Designing a minibinder against adenylate kinase

The target was adenylate kinase from a Bacteroidales bacterium: MLNVIIFGGPGSGKGTQSKLLAEKYQMTHLSTGDLLRAEMEKGSELGRIAKSYTDGGNLVPDEMIIKILAATIDEKKDAKGFIFDGFPRTVAQAEIFDDLLKERGYKLDALFELVTPDEVLIERMLSRAQTSGRADDNPETIRKRVEVYHQQTAPVLDFYKARSMYTPIDGTLSIEGTAQAVADEVAALL

The starting design was a minibinder of 64 residues: QPPSESDLRLMALYEEMISINKKLIAKLKAAGDPALAEKLKKANRELEQHEEDLREPIEFAYFQ

Modelled complex:
């Protein structure tokens, strides 16, 4: 069983690469956003509580996110491995995440970061925004999103680097090229 | 920042387009046309990238 995290800046294609890896190795892709939406759609107790936070414009507490993640892992008894996308986002979450996996007899095997130069991310997002007609996306707003990504993820990346679990992936390649690079690193872990 | 009505509509359109293409991919695989199925899979990867760009700021605001 292989359990990995995928990180990537805004516009990097992190979700796409997670889905491609999941297809290739028959793994279960767990996206925090998708999980919250699914819980809300079920009308579960956890989903109703999470919805009350987001409807009020509030951050969903770490405890809630962790409960939803744990419940989903327990539901996927036949999973061949997990790909975590959008979690952990803090060192506190990373510590609790290790305990969550350990309690279930699992371990995290690697964190892959799609490493893409800022100017490439900005160009990609501007190009797609023009195609979609989104008026909010401009170079200044997009650059700020990239800056916030680096600032917020640095402590989490350092946490995993200190544990020899960090693997950078060339994010400048095509969708297919990046997917092959991720697959090559996964093959090295098997 | 809660999503605008425009953002929600656009996300729904991307999801609908992706869903339609998945159904077509399944039919094309059953009919033995893997080349066209692969073209539709590539189109879906681009649509998913557009959707991710739209969702990411919203998810960032709520998921710390």
């Amino acid at each position: 069983m292989l359990n990995v995290i995928i990180f990537g800046g805004p516009g990097s294609g992190k979700g796409t690469q997670s889905k491609l890896l999941a297809e290739k190795y028959q793994m279960t892709h767990l996206s925090t956003g998708d999980l919250l939406r699914a819980e809300m759609e079920k009308g579960s107790e956890l989903g109703r509580i999470a919805k009350s936070y987001t409807d009020g414009g509030n951050l969903v507490p770490d405890e809630m996110i962790i409960k939803i993640l744990a419940a989903t892992i327990d539901e996927k008894k036949d999973a061949k491995g997990f790909i975590f996308d959008g979690f952990p986002r803090t060192v506190a979450q990373a510590e609790i995440f290790d305990d969550l996996l350990k309690e279930r007899g699992y371990k995290l095997d690697a964190l892959f970061e799609l490493v893409t130069p800022d100017e490439v991310l900005i160009e990609r997002m501007l190009s797609r925004a023009q195609t979609s007609g989104r008026a909010d996306d401009n170079p200044e707003t997009i650059r700020k999103r990239v800056e916030v990504y680096h600032q917020q993820t640095a402590p989490v990346l350092d946490f995993y680097k200190a544990r020899s679990m960090y693997t950078p992936i060339d994010g400048t390649l095509s969708i297919e090229g990046t997917a092959q690079a991720v697959a090559d690193e996964v093959a090295a872990l098997l | 920042q809660p999503p605008s009505e425009s953002d929600l509509r656009l996300m729904a359109l991307y999801e609908e387009m992706i869903s339609i293409n998945k159904k077509l991919i399944a039919k094309l695989k059953a009919a033995g046309d893997p080349a066209l199925a692969e073209k539709l899979k590539k189109a879906n990867r681009e649509l998913e990238q557009h959707e991710e760009d739209l969702r990411e700021p919203i998810e960032f605001a709520y998921f710390q």

The binder met the target mainly through its second helix. Binder Arg45 and Glu48 lay against the target helix bearing Thr16, Lys19 and Leu20, and binder Glu52 hydrogen-bonded to the backbone of target Gly15. The middle of the binding stretch ran among target Arg37, Arg128, Arg134 and Arg145. Near the end of the helix, binder Tyr62 and Phe63 reached the surface around target Leu36, Thr54 and Val60.

All structures and binding effects here were computed, and only experiments could confirm them. Each step mutated the best design so far, the incumbent, and was judged against it.

Step 1, F60E, was predicted to be very helpful. Binder Phe60, late in the second helix, had rested on target Val148 and Gln152, whereas the glutamate formed a salt bridge with target Arg145. Binder Gln49 and Tyr62 also gained contact with target Thr16 and Leu36, respectively, while binder Glu56 left target Pro10. A negative charge apparently suited this arginine-rich site better than an aromatic ring. The variant became the incumbent.

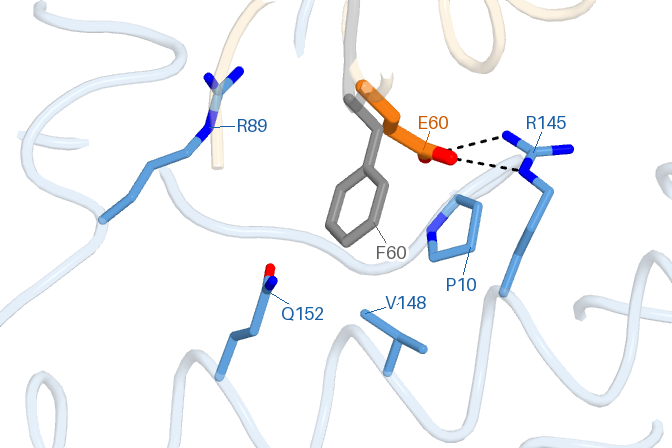
F60E near target Arg145, Val148 and Gln152, with the old side chain gray, the new one orange and target residues blue. The close-ups each come from a single predicted structure, whose polar contacts are dashed; only those that persist from model to model count as bonds in the text.

Step 2 tried E59D, and the prediction was strongly harmful. Binder Glu59 had touched target Gly33 and paired with target Arg37, despite lying near the target's acidic Asp34. Aspartate keeps the charge on a side chain one carbon shorter. The variant could not be placed reliably on the target, so no new contacts were available to explain the result.

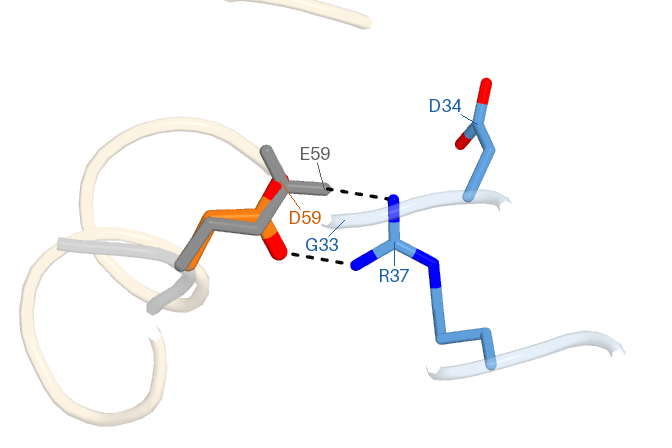
E59D beside target Gly33, Asp34 and Arg37.

R45Y, in step 3, was also predicted to do great harm. Binder Arg45 had lain across target Thr16, Leu20 and Ile175 and formed a salt bridge with target Glu23. Tyrosine can supply packing surface but no positive charge. Losing the charge may have mattered in this design, although the variant had no dependable bound model in which to check.

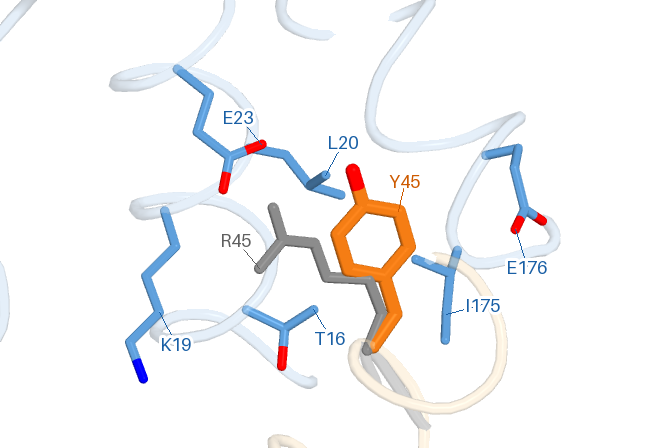
R45Y, laid onto the earlier design's pose, with target Thr16, Leu20, Glu23 and Ile175.

Step 4 combined E48F/P57E/F63I and was predicted to be very harmful. In the incumbent, binder Glu48 only grazed target Thr16 and Lys19, and binder Pro57 rested on target Arg145. Binder Phe63 was nestled among target Thr32, Gly33, Leu36, Ile65 and Arg89. A smaller, branched isoleucine might fill that space poorly, but the variant's placement was uncertain and no mutation could be blamed individually.

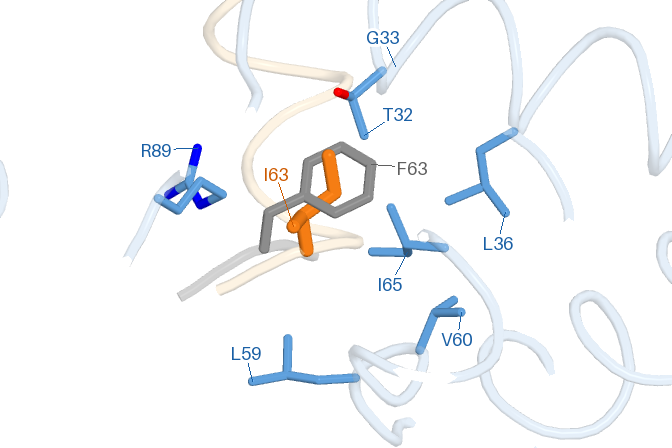
F63I among target Thr32, Gly33, Leu36, Ile65 and Arg89.

For Q64M in step 5, the predicted effect was harmful. The binder's terminal glutamine had made only glancing contact with target Leu59, Arg89, Thr90 and Gln152. Methionine was similarly loose beside target Leu59, Val148 and Gln152, and binder Tyr62 lost its contact with target Leu36. The more hydrophobic side chain seemingly found nowhere to bury itself.

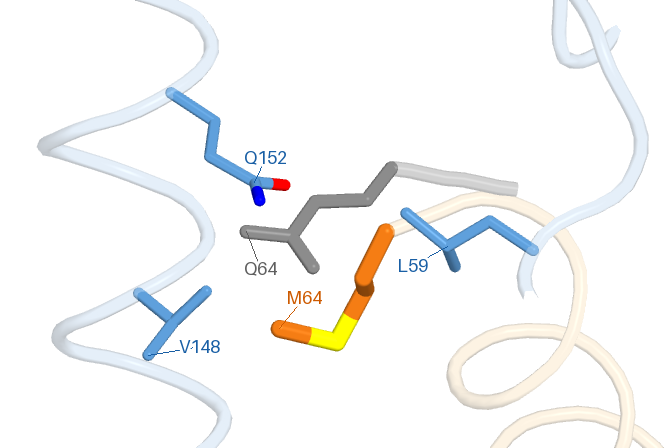
Q64M near target Leu59, Val148 and Gln152.

Step 6 introduced P57S, which was predicted to be harmful. Binder Pro57 had pressed against target Arg145, whereas serine merely brushed that residue and target Arg134. New contacts appeared, including binder His50 with target Ser132, but binder Arg45, Gln49 and Arg55 lost their packing on target Leu20, Thr16 and Arg37, respectively. Proline is usually unwelcome within a helix, yet here its ring or its effect on the backbone may have helped seat the binder.

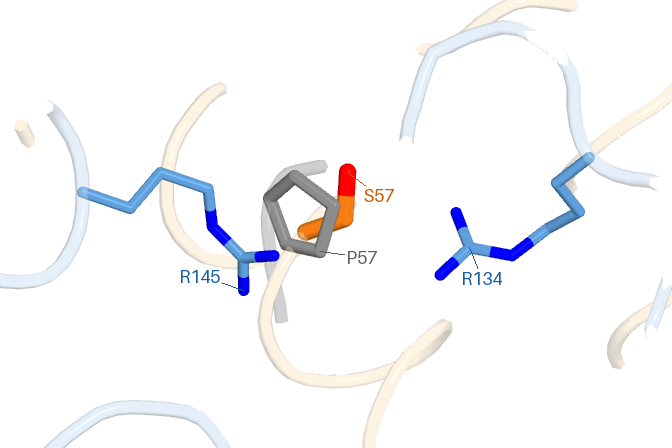
P57S beside target Arg134 and Arg145.

In step 7, E48M was predicted to be helpful. Where binder Glu48 had scarcely reached target Thr16 and Lys19, methionine packed against both. Binder Glu52 gained a hydrogen bond to the backbone of target Lys14, binder Lys22 paired with target Glu23, and binder Arg45 met target Glu176, although binder Arg55 came off target Arg37. Lysine has a long hydrocarbon stem, and covering it was plausibly worth more than a poorly engaged opposite charge. The incumbent now carried E48M/F60E.

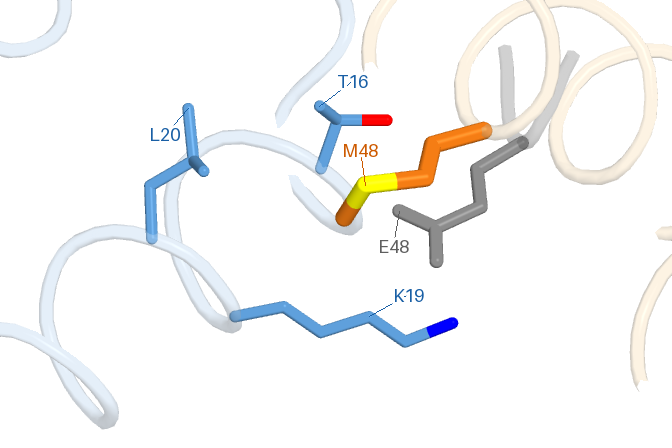
E48M with target Thr16, Lys19 and Leu20.

E15Q, the mutation in step 8, was predicted to be harmless, leaving the design about level. Binder Glu15, in the first helix, had only skimmed target Arg37, and glutamine made no lasting contact. Elsewhere, binder Ile58 left target Arg134 and binder Arg55 approached target Lys19. The charge at this peripheral position appeared dispensable, and the incumbent was retained.

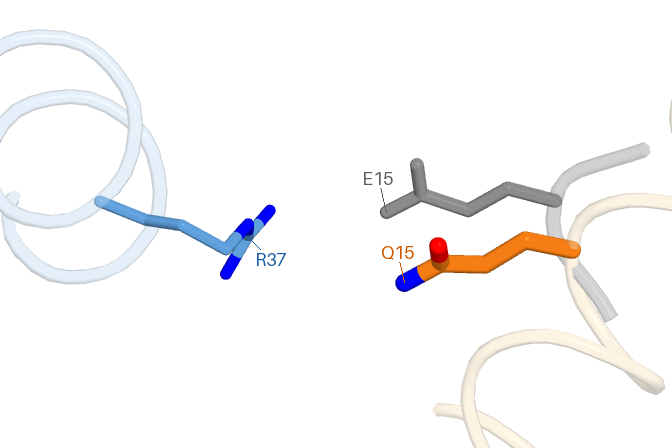
E15Q and target Arg37.

Step 9, E15R/R45P/Y62F, came out as harmful in the prediction. Binder Arg15 put a positive charge near target Arg37. Binder Pro45 still touched target Leu20 but gave up the arginine's packing on target Ile175 and its salt bridge, by now with target Glu176. Binder Phe62 kept contact with target Thr54 and the backbone hydrogen bond to target Val60, but lost target Leu36. Repulsion, reduced packing and a new proline in a helix were all possible causes that this step could not separate.

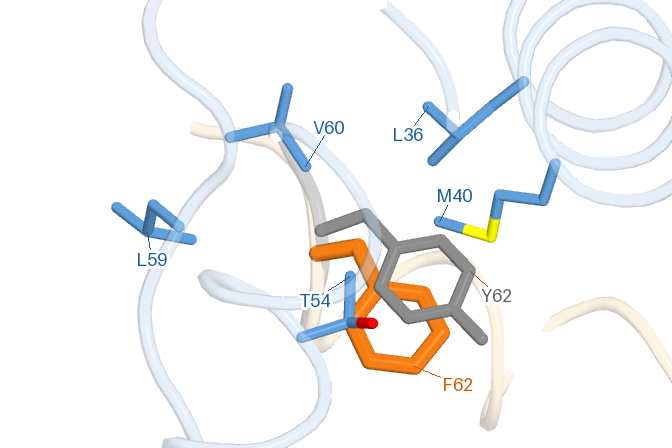
Y62F near target Leu36, Thr54 and Val60.

Great harm was predicted for E52I/E59D/A61R in step 10. Binder Glu52 had hydrogen-bonded to the backbone of target Lys14, Gly15 and Thr16, and to that threonine's side chain. Isoleucine simply rested on target Gly15. Binder Asp59 formed a salt bridge with target Arg37, which the incumbent's Glu59 no longer made, and binder Arg61, like the alanine before it, hardly met the target. A run of backbone NH groups is well suited to holding a carboxylate, so losing Glu52 was a likely cause, though it was not tested alone.

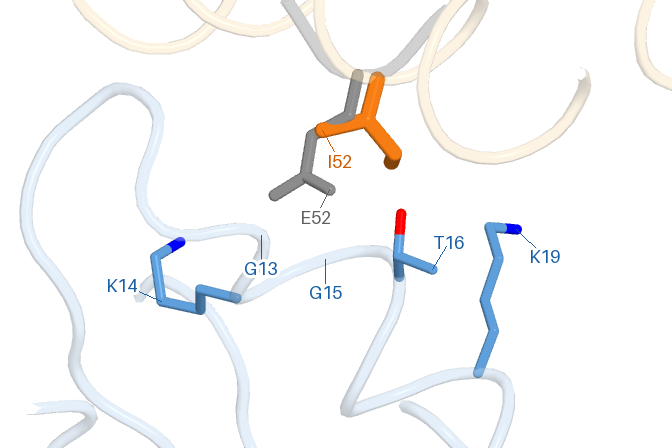
E52I beside target Gly13, Lys14, Gly15 and Thr16.

Step 11 brought E15S/E52L/Y62F, a combination predicted to be severely harmful. No trustworthy bound arrangement emerged. Binder Glu15 had been marginal, but leucine could not reproduce the side-chain hydrogen bonds of binder Glu52, and phenylalanine removed the hydroxyl from binder Tyr62, which had lain on target Leu36 and Thr54. The result was consistent with a need for Glu52 without proving it.

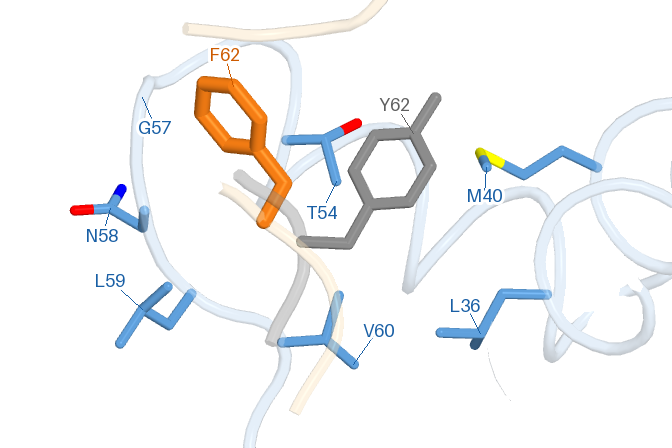
Y62F with target Leu36, Met40, Thr54 and Val60.

Step 12 repeated R45Y, now alongside binder Met48, and it was again predicted to be very harmful. Tyrosine preserved the packing on target Leu20, Ile175 and Glu176 but lost the salt bridge to that glutamate. Binder Glu38 now lay near the same negative charge, and binder Tyr62 slipped off target Leu36. In this background, the ring apparently did not make up for the poorer electrostatics.

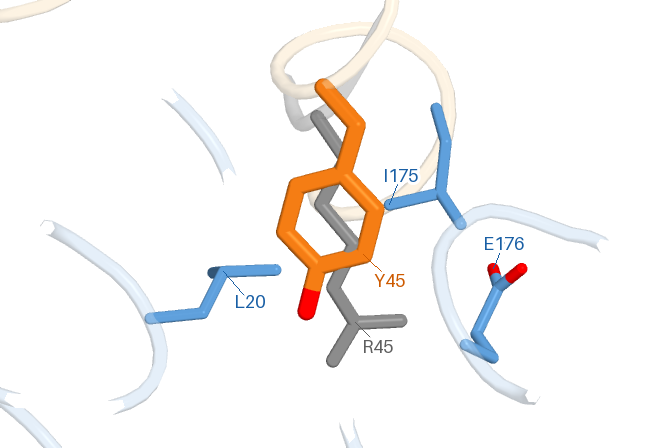
R45Y beside target Leu20, Ile175 and Glu176.

The charge reversal K42E in step 13 was predicted to be harmful. Binder Lys42, in the second helix, had been just within reach of target Glu176, so the mutation brought two acids together. Binder Gln49 also lost its packing on target Thr16. Repulsion was the probable explanation, suggesting that charge can matter even where direct contact is slight.

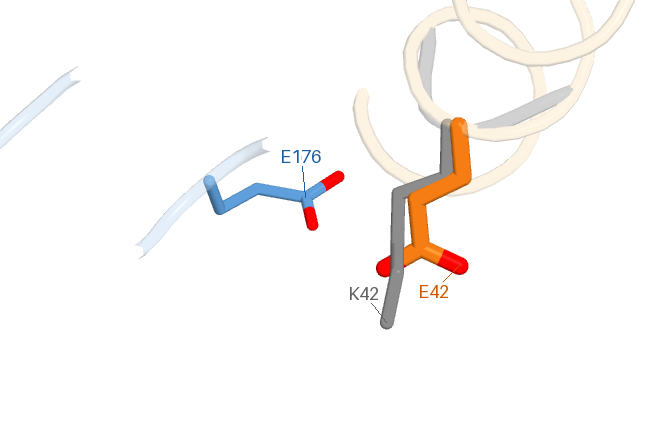
K42E and target Glu176.

With I58G in step 14, the predicted harm was large. Binder Ile58 had leaned on target Arg134, and the glycine variant found no convincing position on the target. Glycine removes the packing side chain and tends to destabilize helices, and either effect could have contributed.

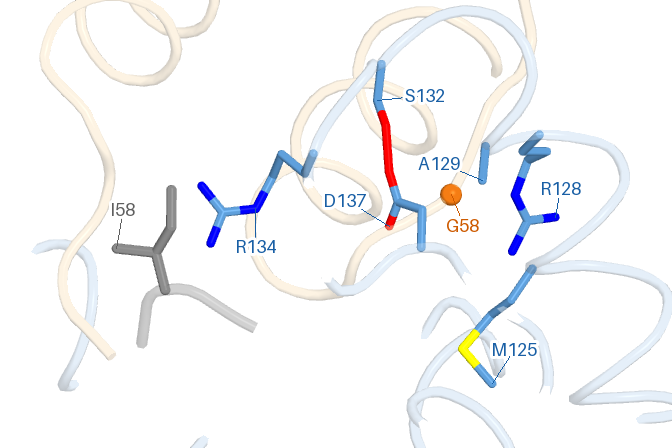
I58G, laid onto the earlier design's pose, with target Arg128, Ser132 and Arg134.

Step 15 joined L8F/R45Y/E59D and was predicted to be helpful. In the binder's first helix, Leu8 had made no consistent contact, whereas Phe8 packed on target Arg37, as did the binder's nearby Met11. Binder Asp59 formed a salt bridge with the same arginine, where Glu59 had sat on target Gly33 close to target Asp34. Binder Tyr45 behaved as in step 12, covering target Leu20, Ile175 and Glu176 without a salt bridge.

R45Y and E59D had each been predicted to be very harmful alone, the latter in an earlier incumbent. Surrounding target Arg37 with both nonpolar surface and an opposite charge may have outweighed their costs, but L8F was never tried alone, so the credit belonged to the combination. All three mutations were carried forward.

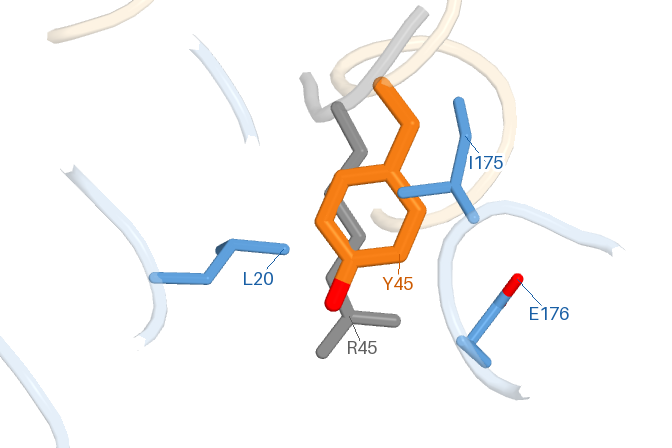
R45Y with target Leu20, Ile175 and Glu176.

Y62V in step 16 was predicted to be harmful. Binder Tyr62 had spanned target Leu36, Arg37 and Thr54. Valine kept the threonine contact and the backbone hydrogen bond to target Val60, and packed on that residue too, but it no longer reached target Leu36 or Arg37. New salt bridges from binder Glu51 to target Lys19 and from binder Arg55 to target Asp34 did not compensate. The position seemed to need the reach of the larger side chain.

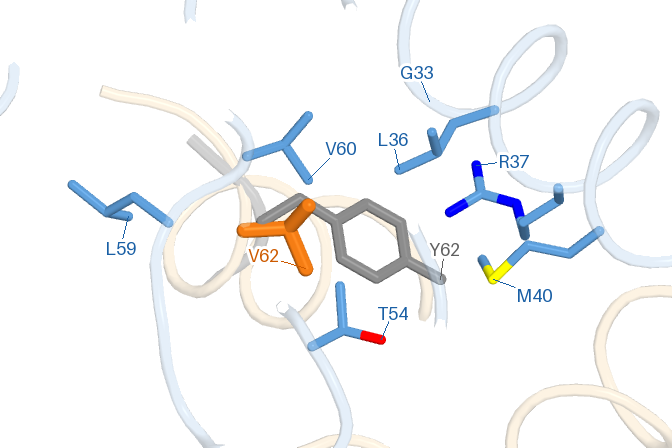
Y62V among target Leu36, Arg37, Thr54 and Val60.

The best design overall was the incumbent from step 15, carrying L8F/R45Y/E48M/E59D/F60E. It was predicted to be far better than the start, and its interface was modelled with confidence.

Its sequence was: QPPSESDFRLMALYEEMISINKKLIAKLKAAGDPALAEKLKKANYELMQHEEDLREPIDEAYFQ

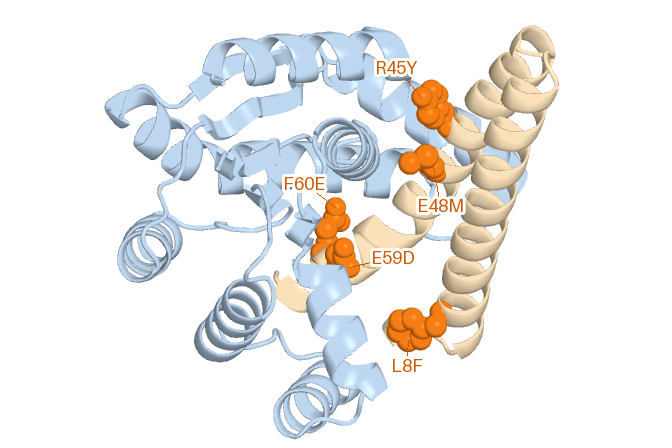
The whole final complex, with the target pale blue, the binder pale orange and the side chains that differ from the start as orange spheres.

Taken together, the predictions favored a binder helix presenting acids to the target's basic residues and backbone NH groups. The clearest single gain was binder Glu60, paired with target Arg145. Binder Glu52 held the backbone around target Gly15 and Thr16, although its importance was inferred only from combined mutations. Binder Asp7, Asp53 and Glu56 formed further salt bridges in the final model but were never varied.

Around those charges, the predictions favored substantial packing side chains on the binder: methionine at 48 against target Thr16 and Lys19, proline at 57, isoleucine at 58, tyrosine at 62 and, less certainly, phenylalanine at 63. Target Arg37 was best accommodated by binder Phe8, Met11, Asp59 and Tyr62 together. At binder position 45, arginine was preferred in direct comparisons, and tyrosine succeeded only in company with Phe8 and Asp59.

The predictions argued against smaller side chains at binder positions 57, 58 and 62, methionine at 64, an acid at 42 beside target Glu176, and designs with a hydrophobic residue at 52. They also suggested judging positions 45 and 59 together with the rest of the interface, since results for single mutations there did not foretell the result in combination.